Interviewer: What is the target?

Designer: Mini-ribonuclease 3 from an uncultured Romboutsia species, possibly just one domain. The site is a mostly helical face with adjoining loops, including one near the N-terminus.

Interviewer: The target sequence is: HKSAVKYVNAKAQATIIHNIENQLTEDELRIYKRGRNQKSHTSPKNADIIDYKHATGFEALIGYLYLDKNYERLDYIISEGIKIIENNM

The starting 88-residue minibinder is: QLELNAGPIMIVRDKKDPGKPKLIFAQGDAGLEIAKNLKIEELEFDKNGKPIVPDGYVVDEAKLKNYIFYFIRPKNMSLEEYLSILIR

Co-folded model of the target and the binder:
């Protein structure tokens, strides 16, 4: 059974980043790729490792925008991601 | 750094939709460890949608234009420190 209550599906997050990747600035893309390529000793049992890596990259991008205080950009990126998930439903 | 509990759980709610969170991030070694320790599948939320967390954890809140972010992290490190490790 899934232990990921309220985990957003790693596949969904990977889908988000694939769809918005072309909208990322060079700095945003660098941060996403760094997070995507981060060494990990664990992953959710029910998630594709490739999807999980992309989701981890997306999370890193979100953290970066927050630390950079770029809240308007952060709001935009989240809104685009939610649209993608809701359209694929 | 990865051997330290880096990376908070991030929960995103739509301000206009008080129902379920729109996104939950719990990736990376630190995020998975926090999710395990919290028993994230049993996580409860108060009437405002803020996660209710056990002793030892802190919830940080950020209100953006359209969304509210909640960050769950252990008390032992500031949110900025946690996020900095996530993006290194």
């Amino acid at each position: 059974h899934k232990s990921a209550v309220k985990y957003v599906n790693a596949k969904a997050q990977a889908t988000i980043i694939h769809n918005i990747e072309n909208q990322l600035t060079e700095d945003e893309l660098r941060i996403y790729k760094r997070g995507r390529n981060q060494k990990s000793h664990t992953s959710p049992k029910n998630a594709d490792i490739i999807d999980y890596k992309h989701a981890t990259g997306f999370e890193a991008l979100i953290g970066y925008l927050y630390l950079d205080k770029n809240y308007e950009r952060l709001d935009y990126i989240i809104s685009e991601g939610i649209k993608i998930i809701e359209n694929n439903m | 750094q990865l051997e330290l509990n880096a990376g908070p759980i991030m929960i995103v709610r739509d301000k206009k939709d008080p129902g379920k969170p729109k996104l939950i991030f719990a990736q990376g070694d630190a995020g998975l460890e926090i999710a395990k320790n919290l028993k994230i599948e049993e996580l409860e939320f108060d009437k405002n949608g803020k996660p209710i967390v056990p002793d030892g954890y802190v919830v940080d809140e950020a209100k953006l234009k359209n969304y509210i972010f909640y960050f769950i992290r252990p008390k032992n490190m500031s949110l900025e420190e946690y996020l900095s490790i996530l993006i290194r």

Designer: Every structure and outcome here is computed, not measured. Each mutant of the binder is compared with the baseline, the best design so far.

Interviewer: Does L2F+L32F make a stronger or weaker binder?

Designer: Neither; it is predicted to be comparable, so the baseline stays. Binder position 2 has no steady contact either way. Phe32 keeps target Pro44 and trades Tyr52 for Thr42, apparently an even exchange.

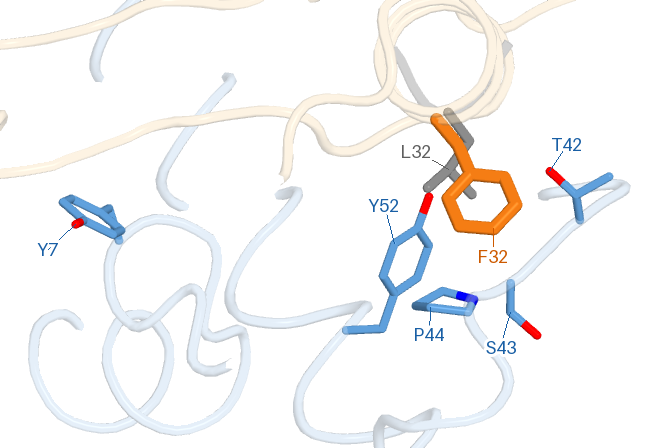
L32F near target Thr42, Pro44 and Tyr52, with the old side chain gray, the new one orange and target residues blue. Throughout, dashed lines are the polar contacts of just the one model drawn; some don't hold up in repeat predictions, and the text doesn't count them.

Interviewer: Is Q27F+L86I a gain or a loss?

Designer: A predicted loss. Binder Phe27 lies against target Glu59 and Ile62 but gives up glutamine's hydrogen bond to Gln13. Ile86 keeps leucine's contacts. Either mutation could be responsible.

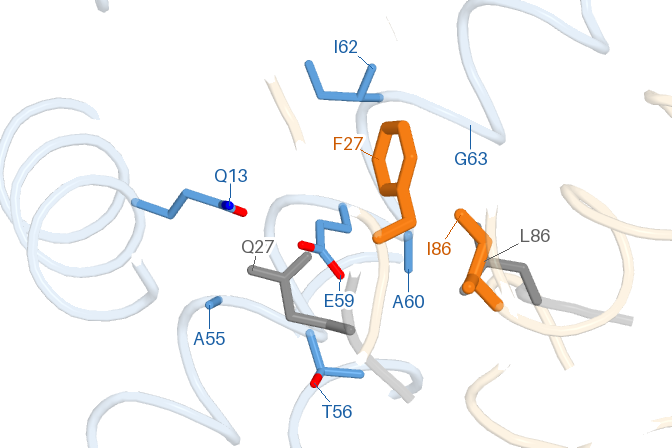
Q27F+L86I with target Gln13, Glu59, Ala60 and Ile62.

Interviewer: Would L2Y+N66Y outcompete the baseline?

Designer: No, it is expected to lose. Binder position 2 still finds no partner. Tyr66 keeps the backbone hydrogen bond to target Asp75 but loses asparagine's side-chain bond, so a small amide probably fits better.

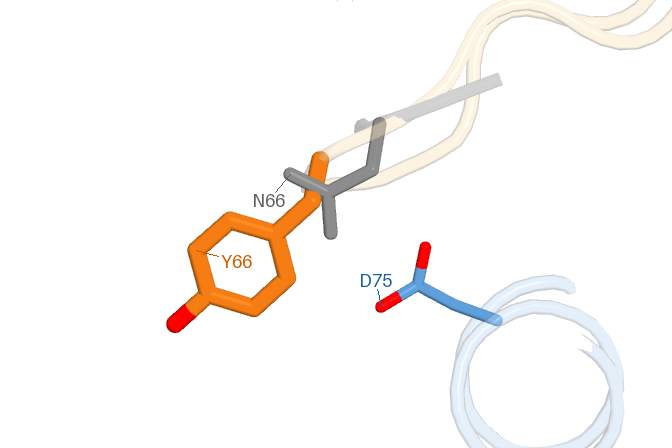
N66Y beside target Asp75.

Interviewer: Could L23F+A62L boost binding?

Designer: Yes, in the prediction, and this becomes the baseline. Binder Phe23 keeps target Val8 and Ile82, exchanging Ile78 for Lys6. Leu62 reaches target Tyr71 as well as Tyr66. Both add nonpolar surface, which may outweigh a lost salt bridge to target Glu86.

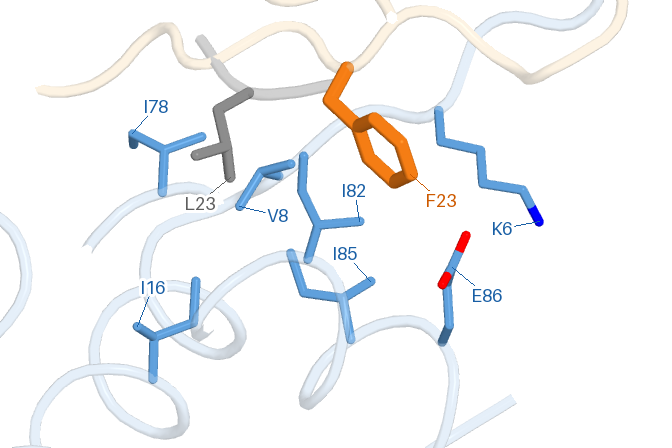
L23F among target Lys6, Val8, Ile78 and Ile82.

Interviewer: Is P21V+R88Q stronger or weaker?

Designer: Far weaker, by prediction. Binder Val21 loses proline's contacts with target Ala4 and Lys6, and neighboring Lys22 loses its backbone bonds to both. Gln88 drops arginine's backbone bond to target Arg34. Either site could explain it.

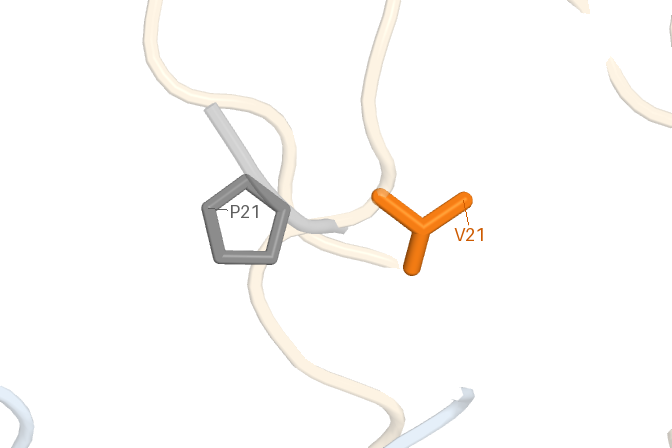
P21V, with the old binder laid onto the new pose and no target residue near enough to draw.

Interviewer: Would F45Y+L86F be a gain or a loss?

Designer: A computed loss. Binder Tyr45 leaves target Val5, while Phe86 leaves Glu59 and only grazes other residues. Neither larger side chain seems to find a snug seat.

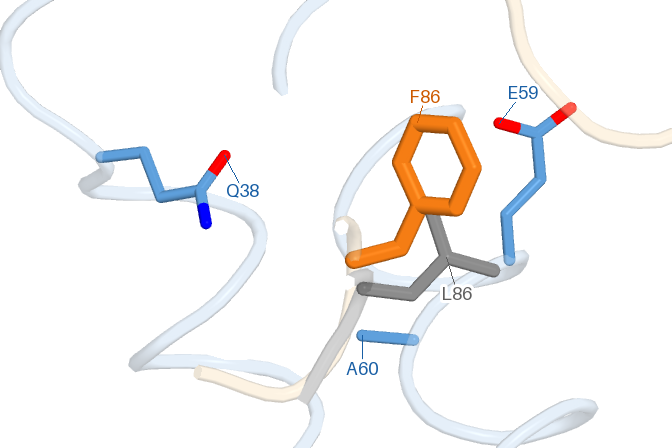
L86F near target Gln38, Glu59 and Ala60.

Interviewer: Can K22P+Q27F beat the baseline?

Designer: Yes, it is predicted to, and both mutations carry forward. Binder Pro22 rests on target Val5 and keeps the backbone pairing with Lys6, perhaps stiffening the loop. Phe27 swaps glutamine's hydrogen bonds for packing against target Glu59 and Ile62. Q27F lost earlier, so its partner mutation or background evidently matters.

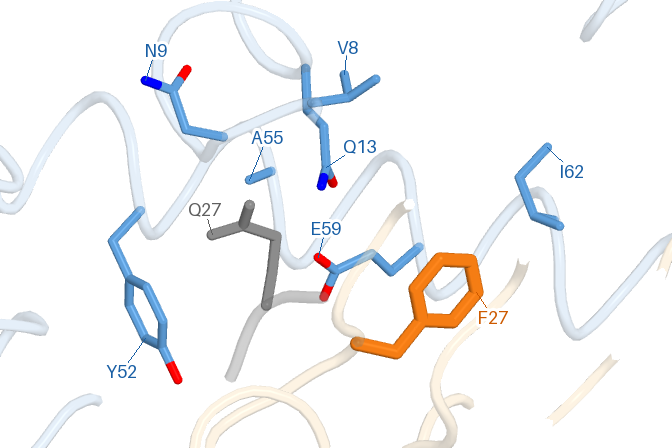
Q27F with target Val8, Gln13, Glu59 and Ile62.

Interviewer: Might N5D+F27Y improve binding?

Designer: No, predicted binding falls. Binder Asp5 settles against target Tyr52, but Tyr27 leaves Ile62 for Gln13 and Ala55, and binder Gly28 loses its backbone bond to Glu59. The hydroxyl may pull the ring toward more polar surroundings.

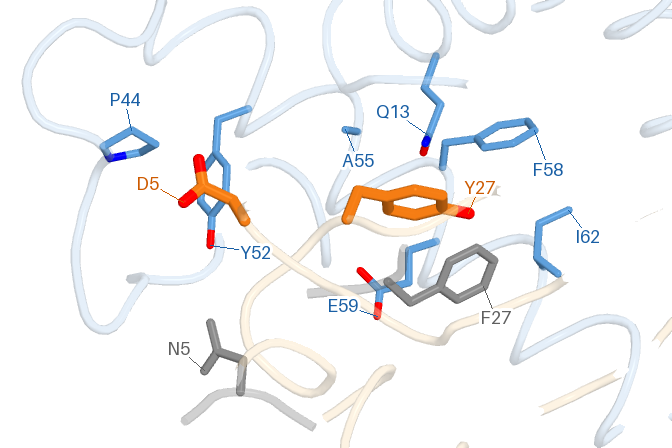
N5D+F27Y with target Gln13, Tyr52, Glu59 and Ile62.

Interviewer: Stronger or weaker with A26I+F71Y?

Designer: Weaker, as modelled. Binder Ile26 trades contact with target Tyr7 for backbone bonds to Val8 and Gln13, and binder Tyr71 stays on target Tyr66. Binder Phe27 slips off Ile62, but the contacts give no clear explanation.

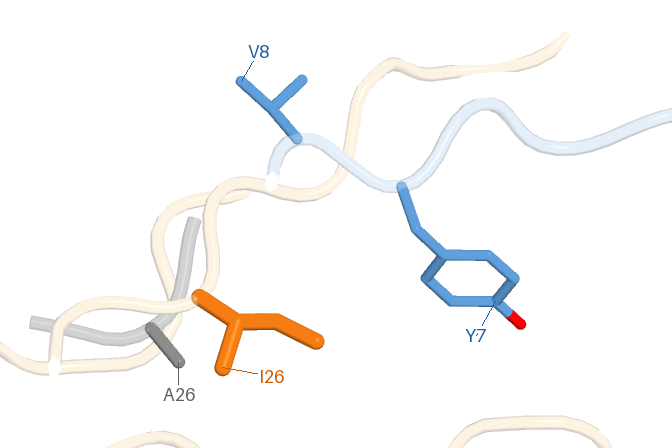
A26I beside target Tyr7 and Val8.

Interviewer: Is P21V+I24L a gain or a loss?

Designer: A predicted gain, and the new baseline. Binder Val21 keeps target Val5, and Leu24 preserves isoleucine's contacts, including backbone pairing with Lys6 and Val8. Binder Ile40 and Glu41 now also engage that N-terminal loop, which may be the benefit. P21V failed in another setting, so neither mutation earns sole credit.

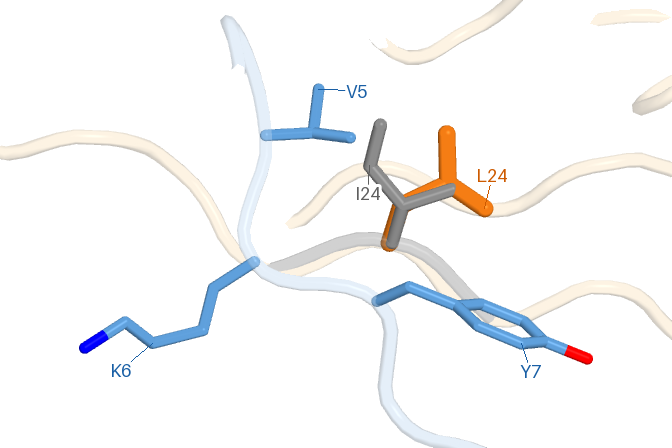
I24L along target Val5, Lys6 and Tyr7.

Interviewer: Would F23Y+L79Y outcompete that?

Designer: No, it is expected to lose. Binder Tyr23 hydrogen-bonds to target Glu86 but lets go of Ile85. Tyr79 bonds to target Glu59 but leaves Tyr66. Exposed hydrogen bonds compete with water and may not repay the lost packing.

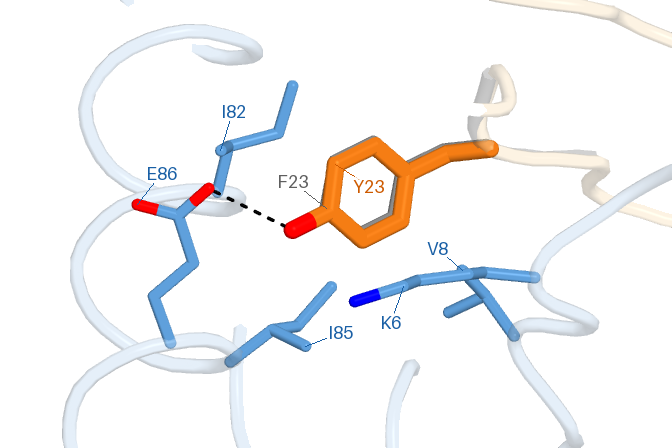
F23Y with target Ile82, Ile85 and Glu86.

Interviewer: Could L79Y+L86Y boost binding?

Designer: No, the prediction is a reduction. Here binder Tyr79 stays on target Tyr66, while Tyr86 moves from Glu59 to Ile31, Gln38 and Ala60. Binder Glu80 and Leu83 lose target Tyr66, suggesting that the bulkier rings unseat their helix.

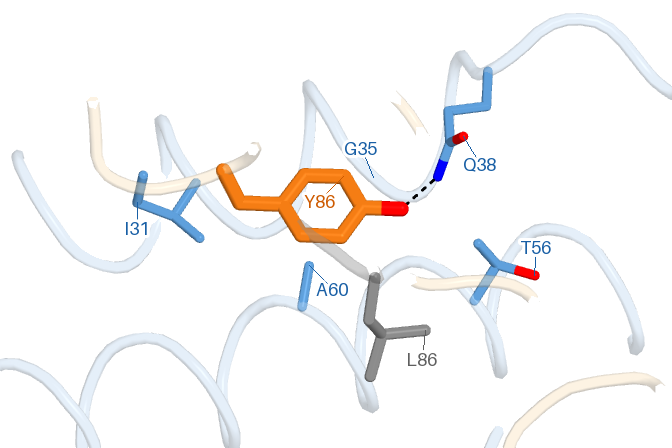
L86Y near target Ile31, Gln38 and Ala60, with the old binder laid onto the new pose.

Interviewer: Does F27Q+F69I come out stronger or weaker?

Designer: Weaker, the model says. Binder Gln27 hydrogen-bonds to target Glu59 but gives up Ile62, and the shorter Ile69 hardly reaches target Leu74 and Ile78. Both probably leave hydrophobic surface less covered.

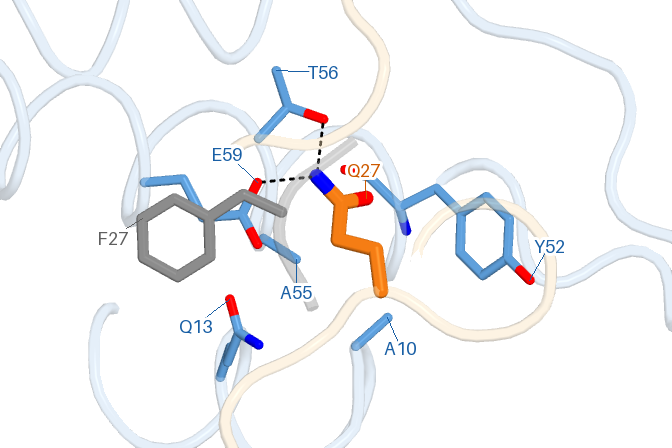
F27Q near target Ala55 and Glu59, with the old binder laid onto the new pose.

Interviewer: Gain or loss for F23N+L79F?

Designer: A large predicted loss. Binder Asn23 keeps only target Val8 and Ile82, a small polar group where a ring spanned a broad patch. Phe79 holds no steady contact, and its helix again loses packing on target Tyr66. Both changes plausibly hurt.

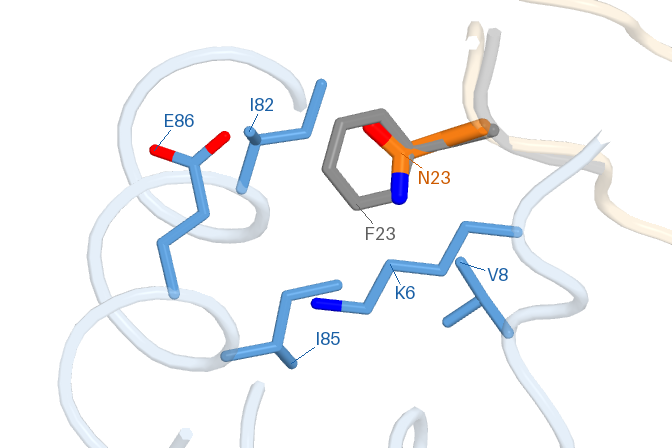
F23N with target Lys6, Val8, Ile82, Ile85 and Glu86.

Interviewer: Would V21Y+F27N win against the baseline?

Designer: Not according to the prediction, which puts it behind. Binder Tyr21 shifts from target Val5 to Lys6, and binder Glu41 detaches from that loop. Asn27 gains a hydrogen bond to target Thr56 but leaves Ile62, again perhaps a poor trade.

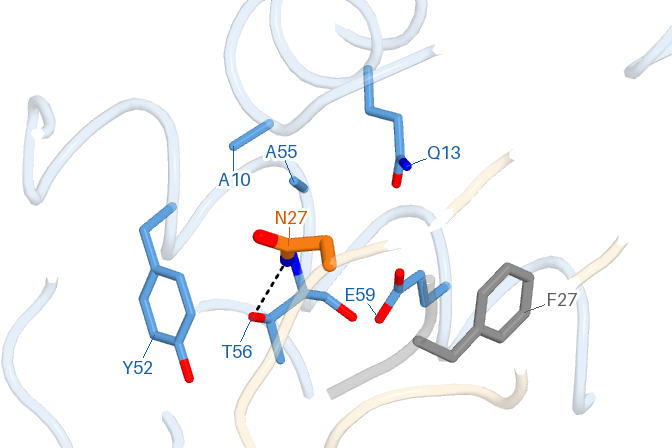
F27N near target Thr56 and Glu59, with the old binder laid onto the new pose.

Interviewer: Could F27I+F45V strengthen binding?

Designer: No, computed binding drops. Binder Ile27 touches target Glu59 but misses Ile62, so being hydrophobic may not suffice without the ring's reach. Val45 picks up target His1 and Ser3, while binder Glu41 loses Ser3 and Ala4.

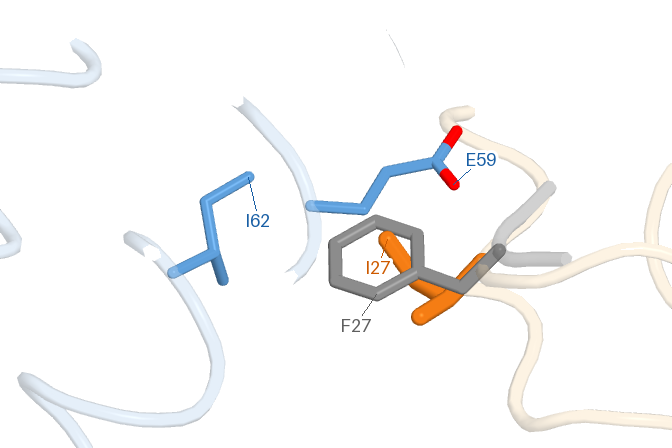
F27I with target Glu59 and Ile62.

Interviewer: Which design is best overall?

Designer: The one carrying P21V+K22P+L23F+I24L+Q27F+A62L. It is predicted to bind far better than the start, with a confidently modelled interface.

Its sequence is: QLELNAGPIMIVRDKKDPGKVPFLFAFGDAGLEIAKNLKIEELEFDKNGKPIVPDGYVVDELKLKNYIFYFIRPKNMSLEEYLSILIR

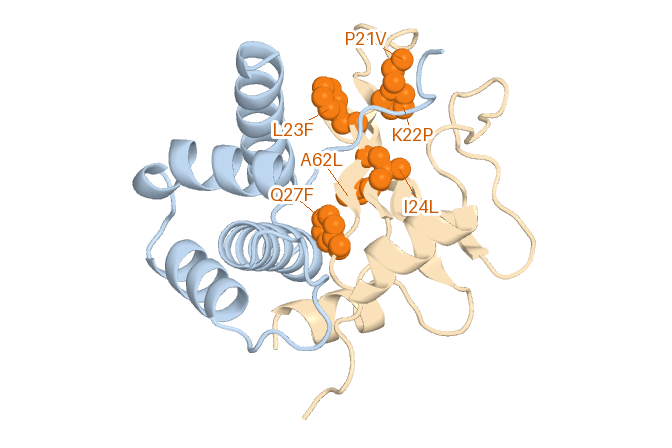
The final complex, target pale blue and binder pale orange, with side chains that differ from the start as orange spheres.

Interviewer: So what does this target want?

Designer: The predictions favor backbone pairing flanked by well-fitted hydrophobic side chains. Binder Pro22 and Leu24 pair with target Lys6 and Val8, while Val21 covers Val5. They favor phenylalanine at binder position 23, over target Ile82 and Ile85; at 27, reaching Ile62; and at 69, over Leu74 and Ile78.

Leucines suit binder positions 62 and 79 against target Tyr66, and 86 against Glu59. Binder Asn66 supplies a small hydrogen-bonding partner for target Asp75.

The predictions disfavor aromatic rings at binder positions 66, 79 and 86, and hydroxyls or smaller side chains in place of Phe23 and Phe27, even when new hydrogen bonds form. Since mutations came in pairs, each single-position preference remains an inference.